Engineer: The target is dihydroneopterin aldolase from a Chitinophagaceae bacterium: MMTIALHNVQLRGYHGIHPEELLTGNQFLINCSVDYTTPKRVEHIDETLNYVQLFELIKTRMQTPTPLLEILVQDICGTIFEQFAQATEVRIDIQKLNPLITGFQGTVGIAYTAKRP

The starting design, our first template, is a 90-residue minibinder: RSEVERQLAELMEEARRAGEPSAELMRRVMSKIRDLFRASSDPDDRELLKRFYRQILQVWTPDIEAVEDPEARRELFRLLDELRRLAEQQ

Computed backbone of the complex, before any changes:
């Protein structure tokens, strides 16, 4: 069992329900870990998951505006399982760095754990 | 649905299609919001425009700072300050 992870990925997205968020988007901070099956001893690159492919699938999904972050992370996890047959569990968290909350200085976010269906 | 809401919706669709805010997009959007502020006396419309200004200030300030052309960057900050003054009026 191996885990591949992306740490502190920052991407712009247009996720949310408020009109002014849809104009500017927001910056999102993403952490994603994927557990995957390997041979007892890994000897070849095709026995591992590709960091670049994992990043690109997340980046691509972030380009589609989504009203709820819960829907967004569920869709990302589903796409990871579709693309990576070896993946057994995905742990993802997404923070909105500029939340539309009057007087609030901080981030809001969600975390989600999905196991292969 | 007011005319201000309709015009803001057009700006939102333009920004969404662009994905990342260029200097030209930001200039065009802020100029339009400025013009809407100047043309609007309806308190509800003015409050909506203030919400958009506050969002632009919070989210686009780093994008404006990242603009490579110093003259373009300065003009964007001038527009932002014009919006601030309009947002502070009744």
């Amino acid at each position: 069992m191996m885990t591949i992870a992306l740490h502190n990925v920052q991407l712009r997205g247009y996720h949310g329900i408020h009109p002014e968020e849809l104009l500017t988007g927001n910056q999102f901070l993403i952490n994603c870990s994927v557990d995957y099956t390997t041979p007892k001893r890994v000897e070849h690159i095709d026995e591992t998951l590709n960091y670049v492919q994992l990043f690109e699938l997340i980046k691509t999904r972030m380009q589609t505006p989504t009203p709820l972050l819960e829907i967004l992370v569920q869709d990302i996890c589903g796409t990871i399982f579709e693309q990576f047959a070896q993946a057994t569990e995905v742990r993802i968290d997404i923070q909105k760095l500029n939340p539309l909350i009057t007087g609030f200085q901080g981030t809001v976010g969600i975390a989600y754990t999905a196991k292969r269906p | 649905r007011s005319e201000v809401e309709r015009q803001l919706a057009e700006l939102m669709e333009e920004a969404r299609r662009a994905g990342e805010p260029s200097a030209e997009l930001m200039r065009r959007v802020m100029s339009k919001i400025r013009d809407l502020f100047r043309a609007s006396s309806d308190p509800d419309d003015r409050e909506l425009l203030k919400r958009f200004y506050r969002q632009i200030l919070q989210v686009w300030t780093p994008d404006i700072e990242a603009v490579e052309d110093p003259e373009a960057r300065r003009e964007l900050f001038r527009l932002l300050d014009e919006l601030r003054r309009l947002a502070e009026q009744q």

Where do they meet?

Analyst: Every structure and binding outcome here comes from prediction, not measurement. The site centers on the target's short P19–T24 helix. Binder M12 and A15 in helix 1, V29 in helix 2, and F52 and I56 in helix 3 surround target L23, while binder Q55, V59 and W60 cover target T24. Binder R51 pairs with target E20, and the binder's own E20 and D63 form salt bridges with target R12.

Engineer: What do M12G and D63K do?

Analyst: They are predicted to weaken binding. Methionine rests against target P19, L22 and L23, whereas glycine only grazes the leucines. Lysine replaces the salt bridge to target R12 with a nearby like charge. Either substitution could be responsible.

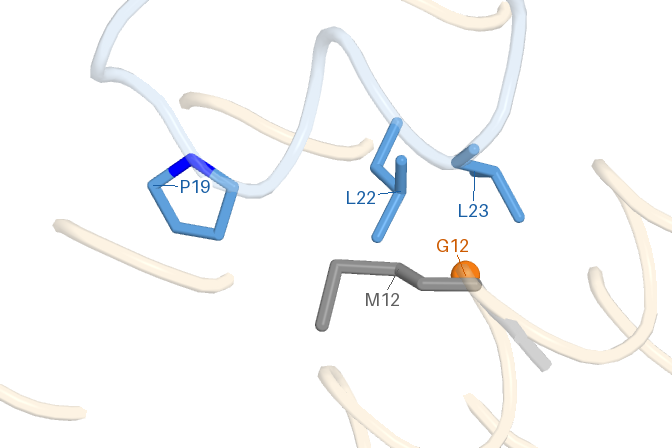
Binder M12G beside target P19, L22 and L23, with the old side chain gray, the new orange and target residues blue. Dashes in these pictures mark polar contacts in a single prediction; the text goes by what most predictions agree on, which may be fewer bonds.

Engineer: And V59F with D63N?

Analyst: Predicted affinity is lower. Phenylalanine keeps target T24 and trades N98 for N26, while neutral asparagine lets go of target R12. The lost charge pair may matter, as may the added bulk.

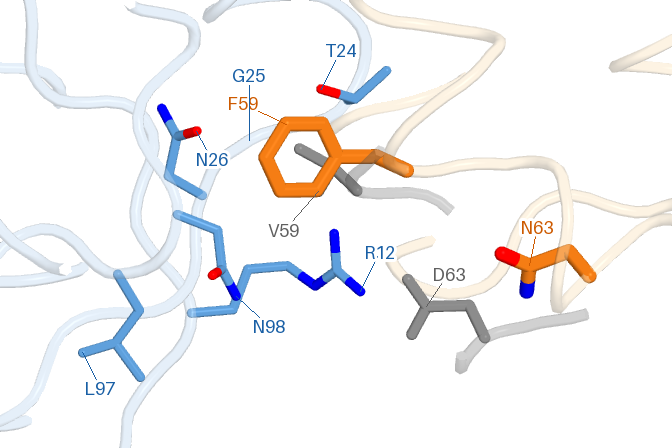
Binder V59F and D63N with target R12, T24, N26 and N98.

Engineer: How about P21K and D63G?

Analyst: The calculation strongly disfavors them and cannot place the binder reliably. Both original residues touch target R12, so removing an acid and adding a positive charge there plausibly repels it.

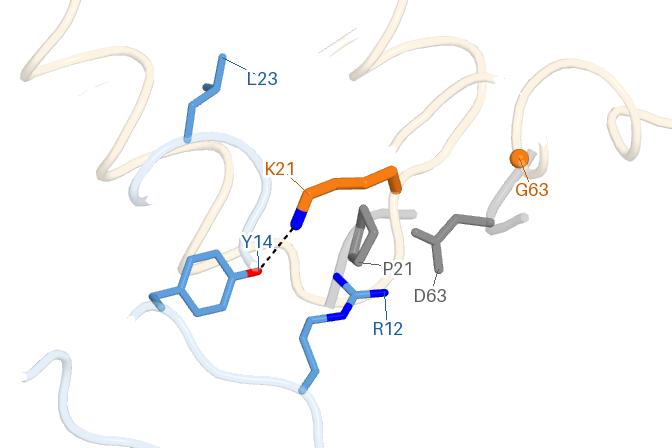
Binder P21K and D63G with target R12, Y14 and L23.

Engineer: What happens with R16A and P21E?

Analyst: This candidate is a poorer predicted binder. Alanine loses target P65. The new loop glutamate still touches target R12 and hydrogen bonds to Y14, but binder G19 loses its backbone bond to that tyrosine, and binder E20 its salt bridge.

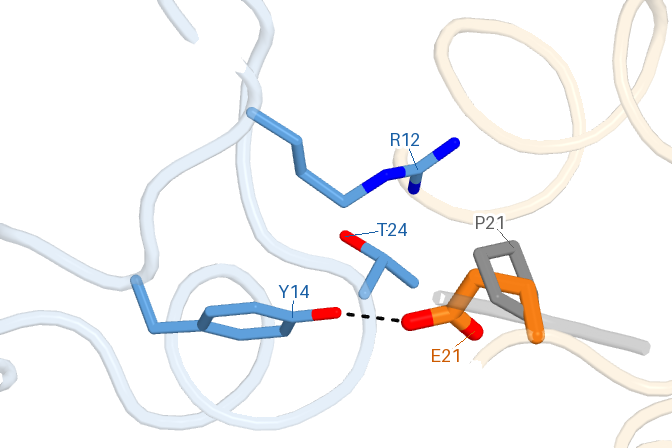
Binder P21E near target R12, Y14 and T24.

Engineer: V59A together with D63E?

Analyst: They are predicted to destabilize the complex. Glutamate preserves the bridge to target R12, while alanine keeps target T24 but loses N98. Reduced packing may outweigh the hydrogen bonds gained by binder Q55 and W60.

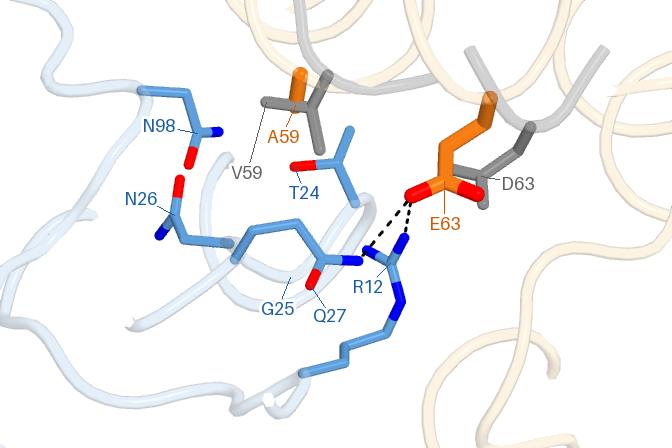
Binder V59A and D63E with target R12, T24 and N98.

Engineer: What of A15M and V59I?

Analyst: Predicted affinity is far lower, with no dependable binding arrangement. In the template, these positions sit against target L23, T24 and N98, where larger side chains may not fit.

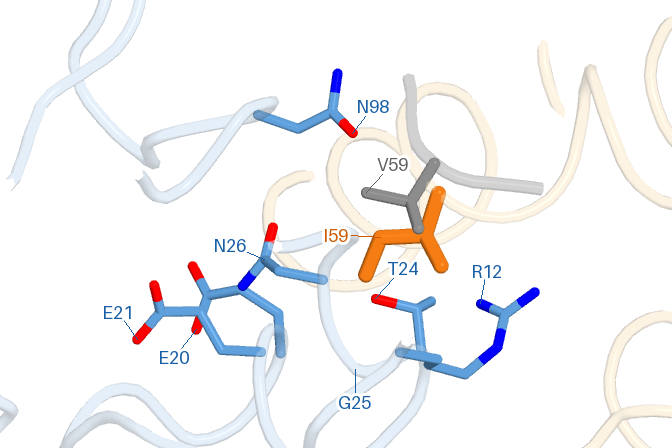
Binder V59I laid onto the template's pose, near target T24, N26 and N98.

Engineer: How do M12F and V59Q fare?

Analyst: Predicted affinity is about the same, so the template stays. Phenylalanine holds target L23 but loses P19 and L22. Glutamine lies against target T24 and N26 and hydrogen bonds to the N98 backbone, perhaps offsetting that loss.

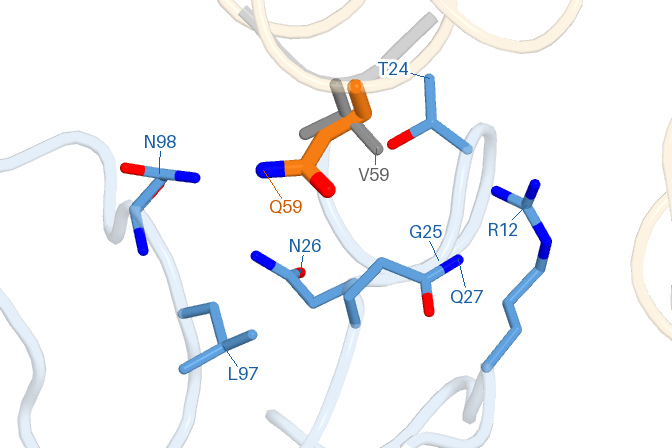
Binder V59Q among target T24, N26 and N98.

Engineer: And F52Q with Q55Y?

Analyst: They are predicted to strengthen binding, and this candidate becomes the template. Q52 gives up target P19, keeps E20 and L23, and adds a hydrogen bond to the target E20 backbone, which a phenylalanine side chain cannot make. Y55 exchanges a hydrogen bond to target T24 for one to H18, and nestles against target H18, E20, E21 and L100. Binder Q58 also gains a bond to the target P99 backbone. A broad ring with a polar tip seems suited to this mixed surface, though neither substitution can be credited alone.

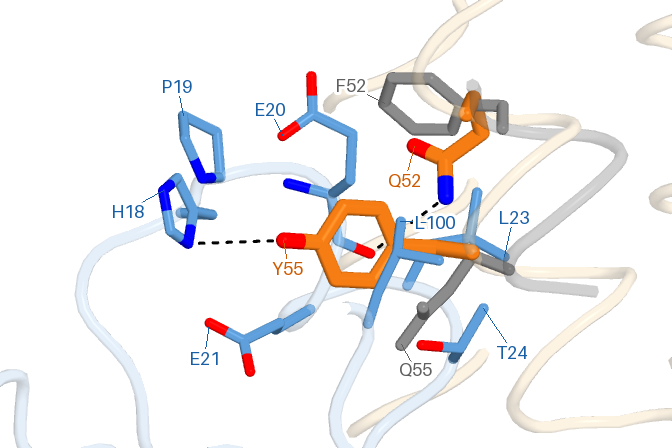
Binder Q55Y and F52Q with target H18, E20, E21, L23 and L100.

Engineer: What about Q52H and Y55R?

Analyst: The result is a much poorer predicted binder. Histidine keeps the packing but loses the backbone bond to target E20. Arginine leaves target H18, E21 and L100 and bonds to N26 and N98, apparently too little compensation.

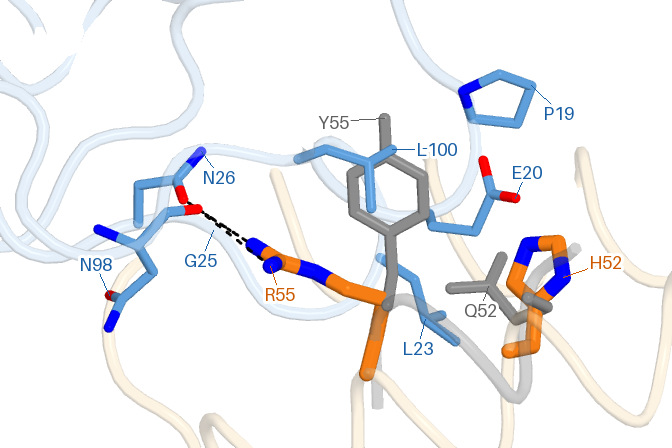
Binder Y55R and Q52H with target E20, N26, N98 and L100.

Engineer: Q58N plus V59Q?

Analyst: The calculation has no real preference, and the template is kept. Position 58 shifts its hydrogen bonding from target P99 to N98, and Q59 adds bonds to target N26 and N98 that valine lacks. Binder Y55 loses target H18, so gains and losses may cancel.

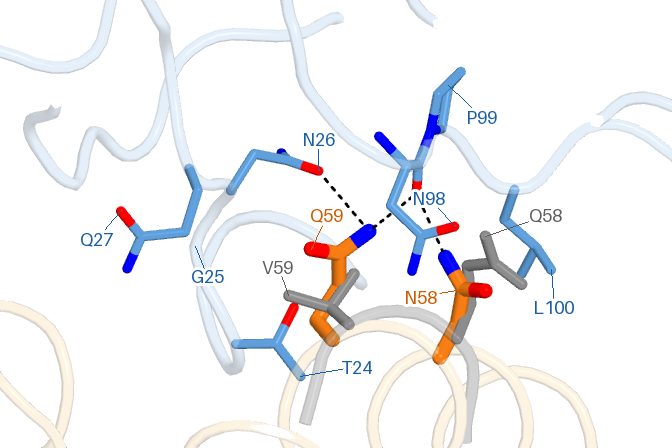
Binder V59Q and Q58N near target N26, N98, P99 and L100.

Engineer: How does P21Q with V59A compare?

Analyst: It is predicted to weaken binding greatly, and no trustworthy pose emerges. Losing the rigid proline beside target R12 while trimming the valine against target T24 and N26 may remove too much support.

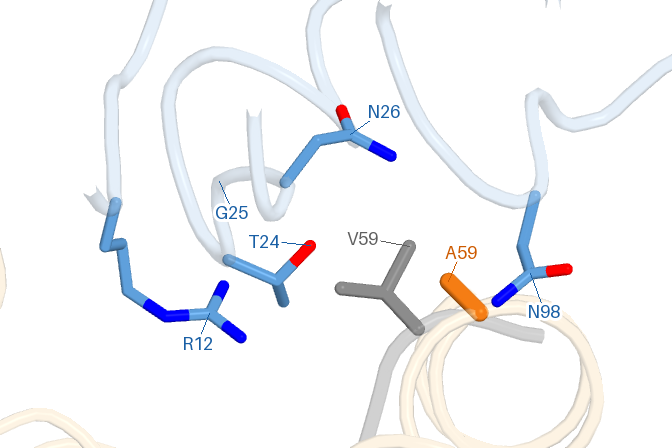
Binder V59A beside target T24, N26 and N98.

Engineer: And A15L with I56V?

Analyst: These are heavily disfavored by the calculation, again without a reliable placement. Template A15 touches target L23 and bonds through its backbone to Y14, so leucine may crowd a close approach. Shortening I56 could also loosen its fit against target T24.

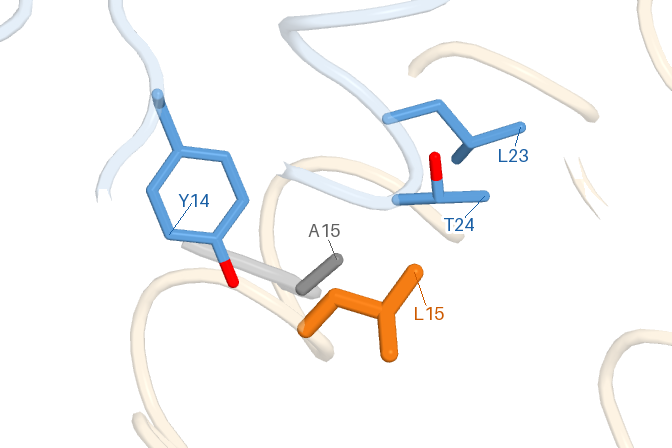
Binder A15L with target Y14, L23 and T24.

Engineer: What do M12G and Q52H give?

Analyst: Lower predicted affinity. Glycine scarcely reaches target L22 and L23, which methionine covers. Histidine gains target P19 but lacks glutamine's backbone bond, and binder Y55 parts from target H18.

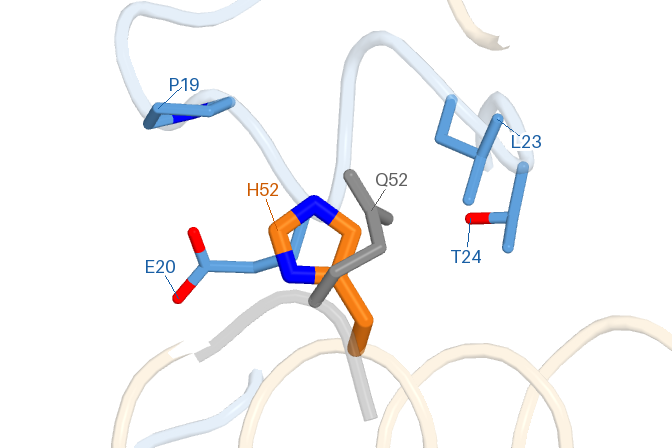
Binder Q52H near target P19, E20 and L23.

Engineer: How about M12K and L57K?

Analyst: The pair is predicted to stabilize the complex and is carried into the template. K12 lies against target L22 and L23 as methionine does, presumably through its hydrocarbon stem. Position 57, in helix 3, has no consistent target contact before or after. The contacts do not explain the gain.

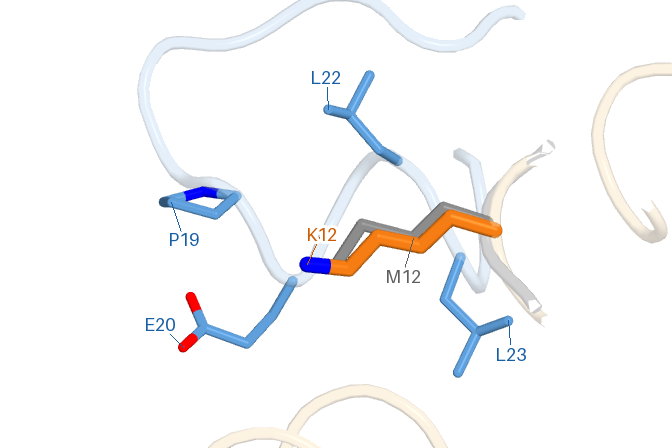
Binder M12K beside target P19, L22 and L23.

Engineer: What happens with K12I and Q52I?

Analyst: Predicted affinity drops sharply. I12 adds target P19, but I52 loses target L23 and cannot hydrogen bond to the target E20 backbone. Binder Y55 switches its bonding from target H18 to N26 and N98, suggesting a less suitable seating of helix 3.

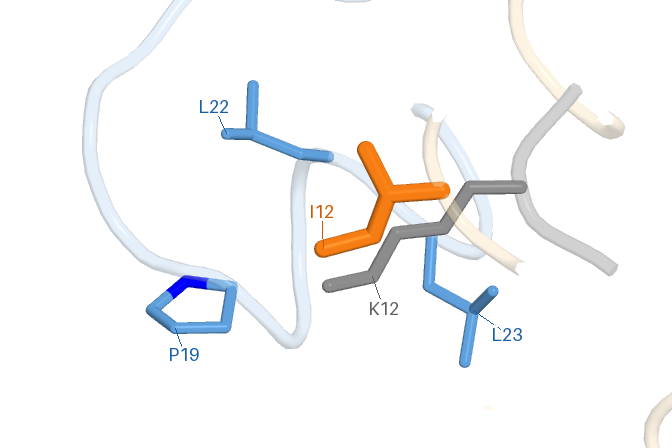
Binder K12I with target P19, L22 and L23.

Engineer: And P21D with R54V?

Analyst: They are predicted to destabilize the complex severely. Valine in helix 3 makes fuller contact with target L100 than arginine does, but D21 leaves target R12, and binder E20 and D63 both lose their bridges to it. Proline may be holding the loop in shape.

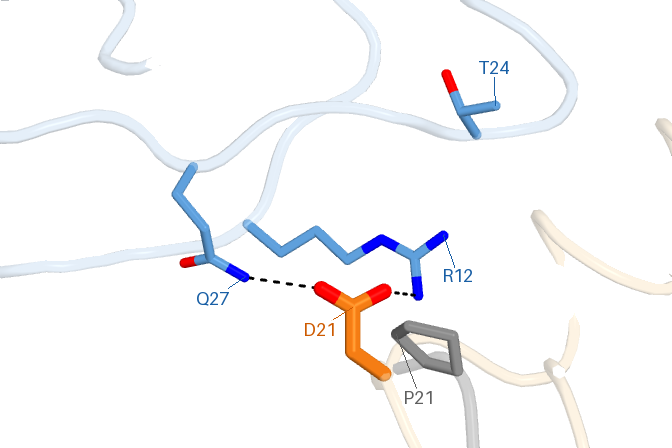
Binder P21D near target R12, T24 and Q27.

Engineer: What about binder E20A and R51T?

Analyst: Predicted binding is essentially unchanged, so the template stands. Alanine only brushes target R12 and Y14, while threonine still touches target E20. Both salt bridges vanish, suggesting they contribute little net benefit.

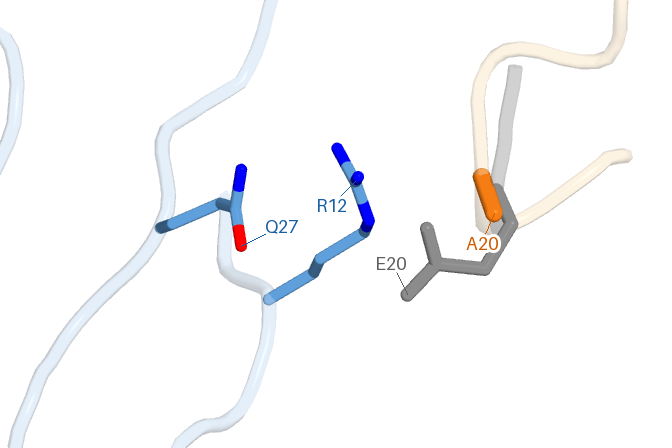
Binder E20A beside target R12 and Q27.

Engineer: Which design comes out best overall?

Analyst: The one carrying M12K, F52Q, Q55Y and L57K, a far better predicted binder than the start, with a confidently modelled interface: RSEVERQLAELKEEARRAGEPSAELMRRVMSKIRDLFRASSDPDDRELLKRQYRYIKQVWTPDIEAVEDPEARRELFRLLDELRRLAEQQ

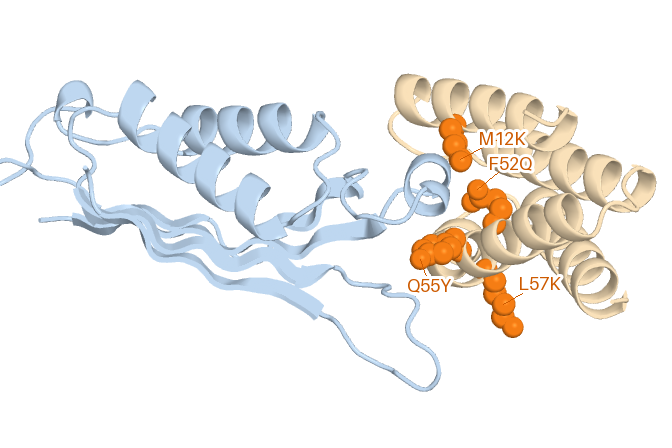
The final complex, with the target pale blue, the binder pale orange and side chains that differ from the start as orange spheres.

Engineer: So what does this target want from a binder?

Analyst: The predictions favor close packing around target L23 and T24, bordered by hydrogen bonds. On the binder, that means glutamine at 52 for the target E20 backbone, tyrosine at 55 between target H18 and L100, small alanine at 15, and a long side chain at 12, with lysine there favored alongside K57. Position 59 accepts valine or glutamine. Near target R12, the predictions favor keeping binder P21 and D63, whereas the charges of binder E20 and R51 appear dispensable.

They disfavor candidates with glycine at 12, bulk at 15, histidine or isoleucine at 52, arginine at 55, or alanine or larger hydrophobic residues at 59. Because the substitutions come in pairs, each single-position preference remains an inference.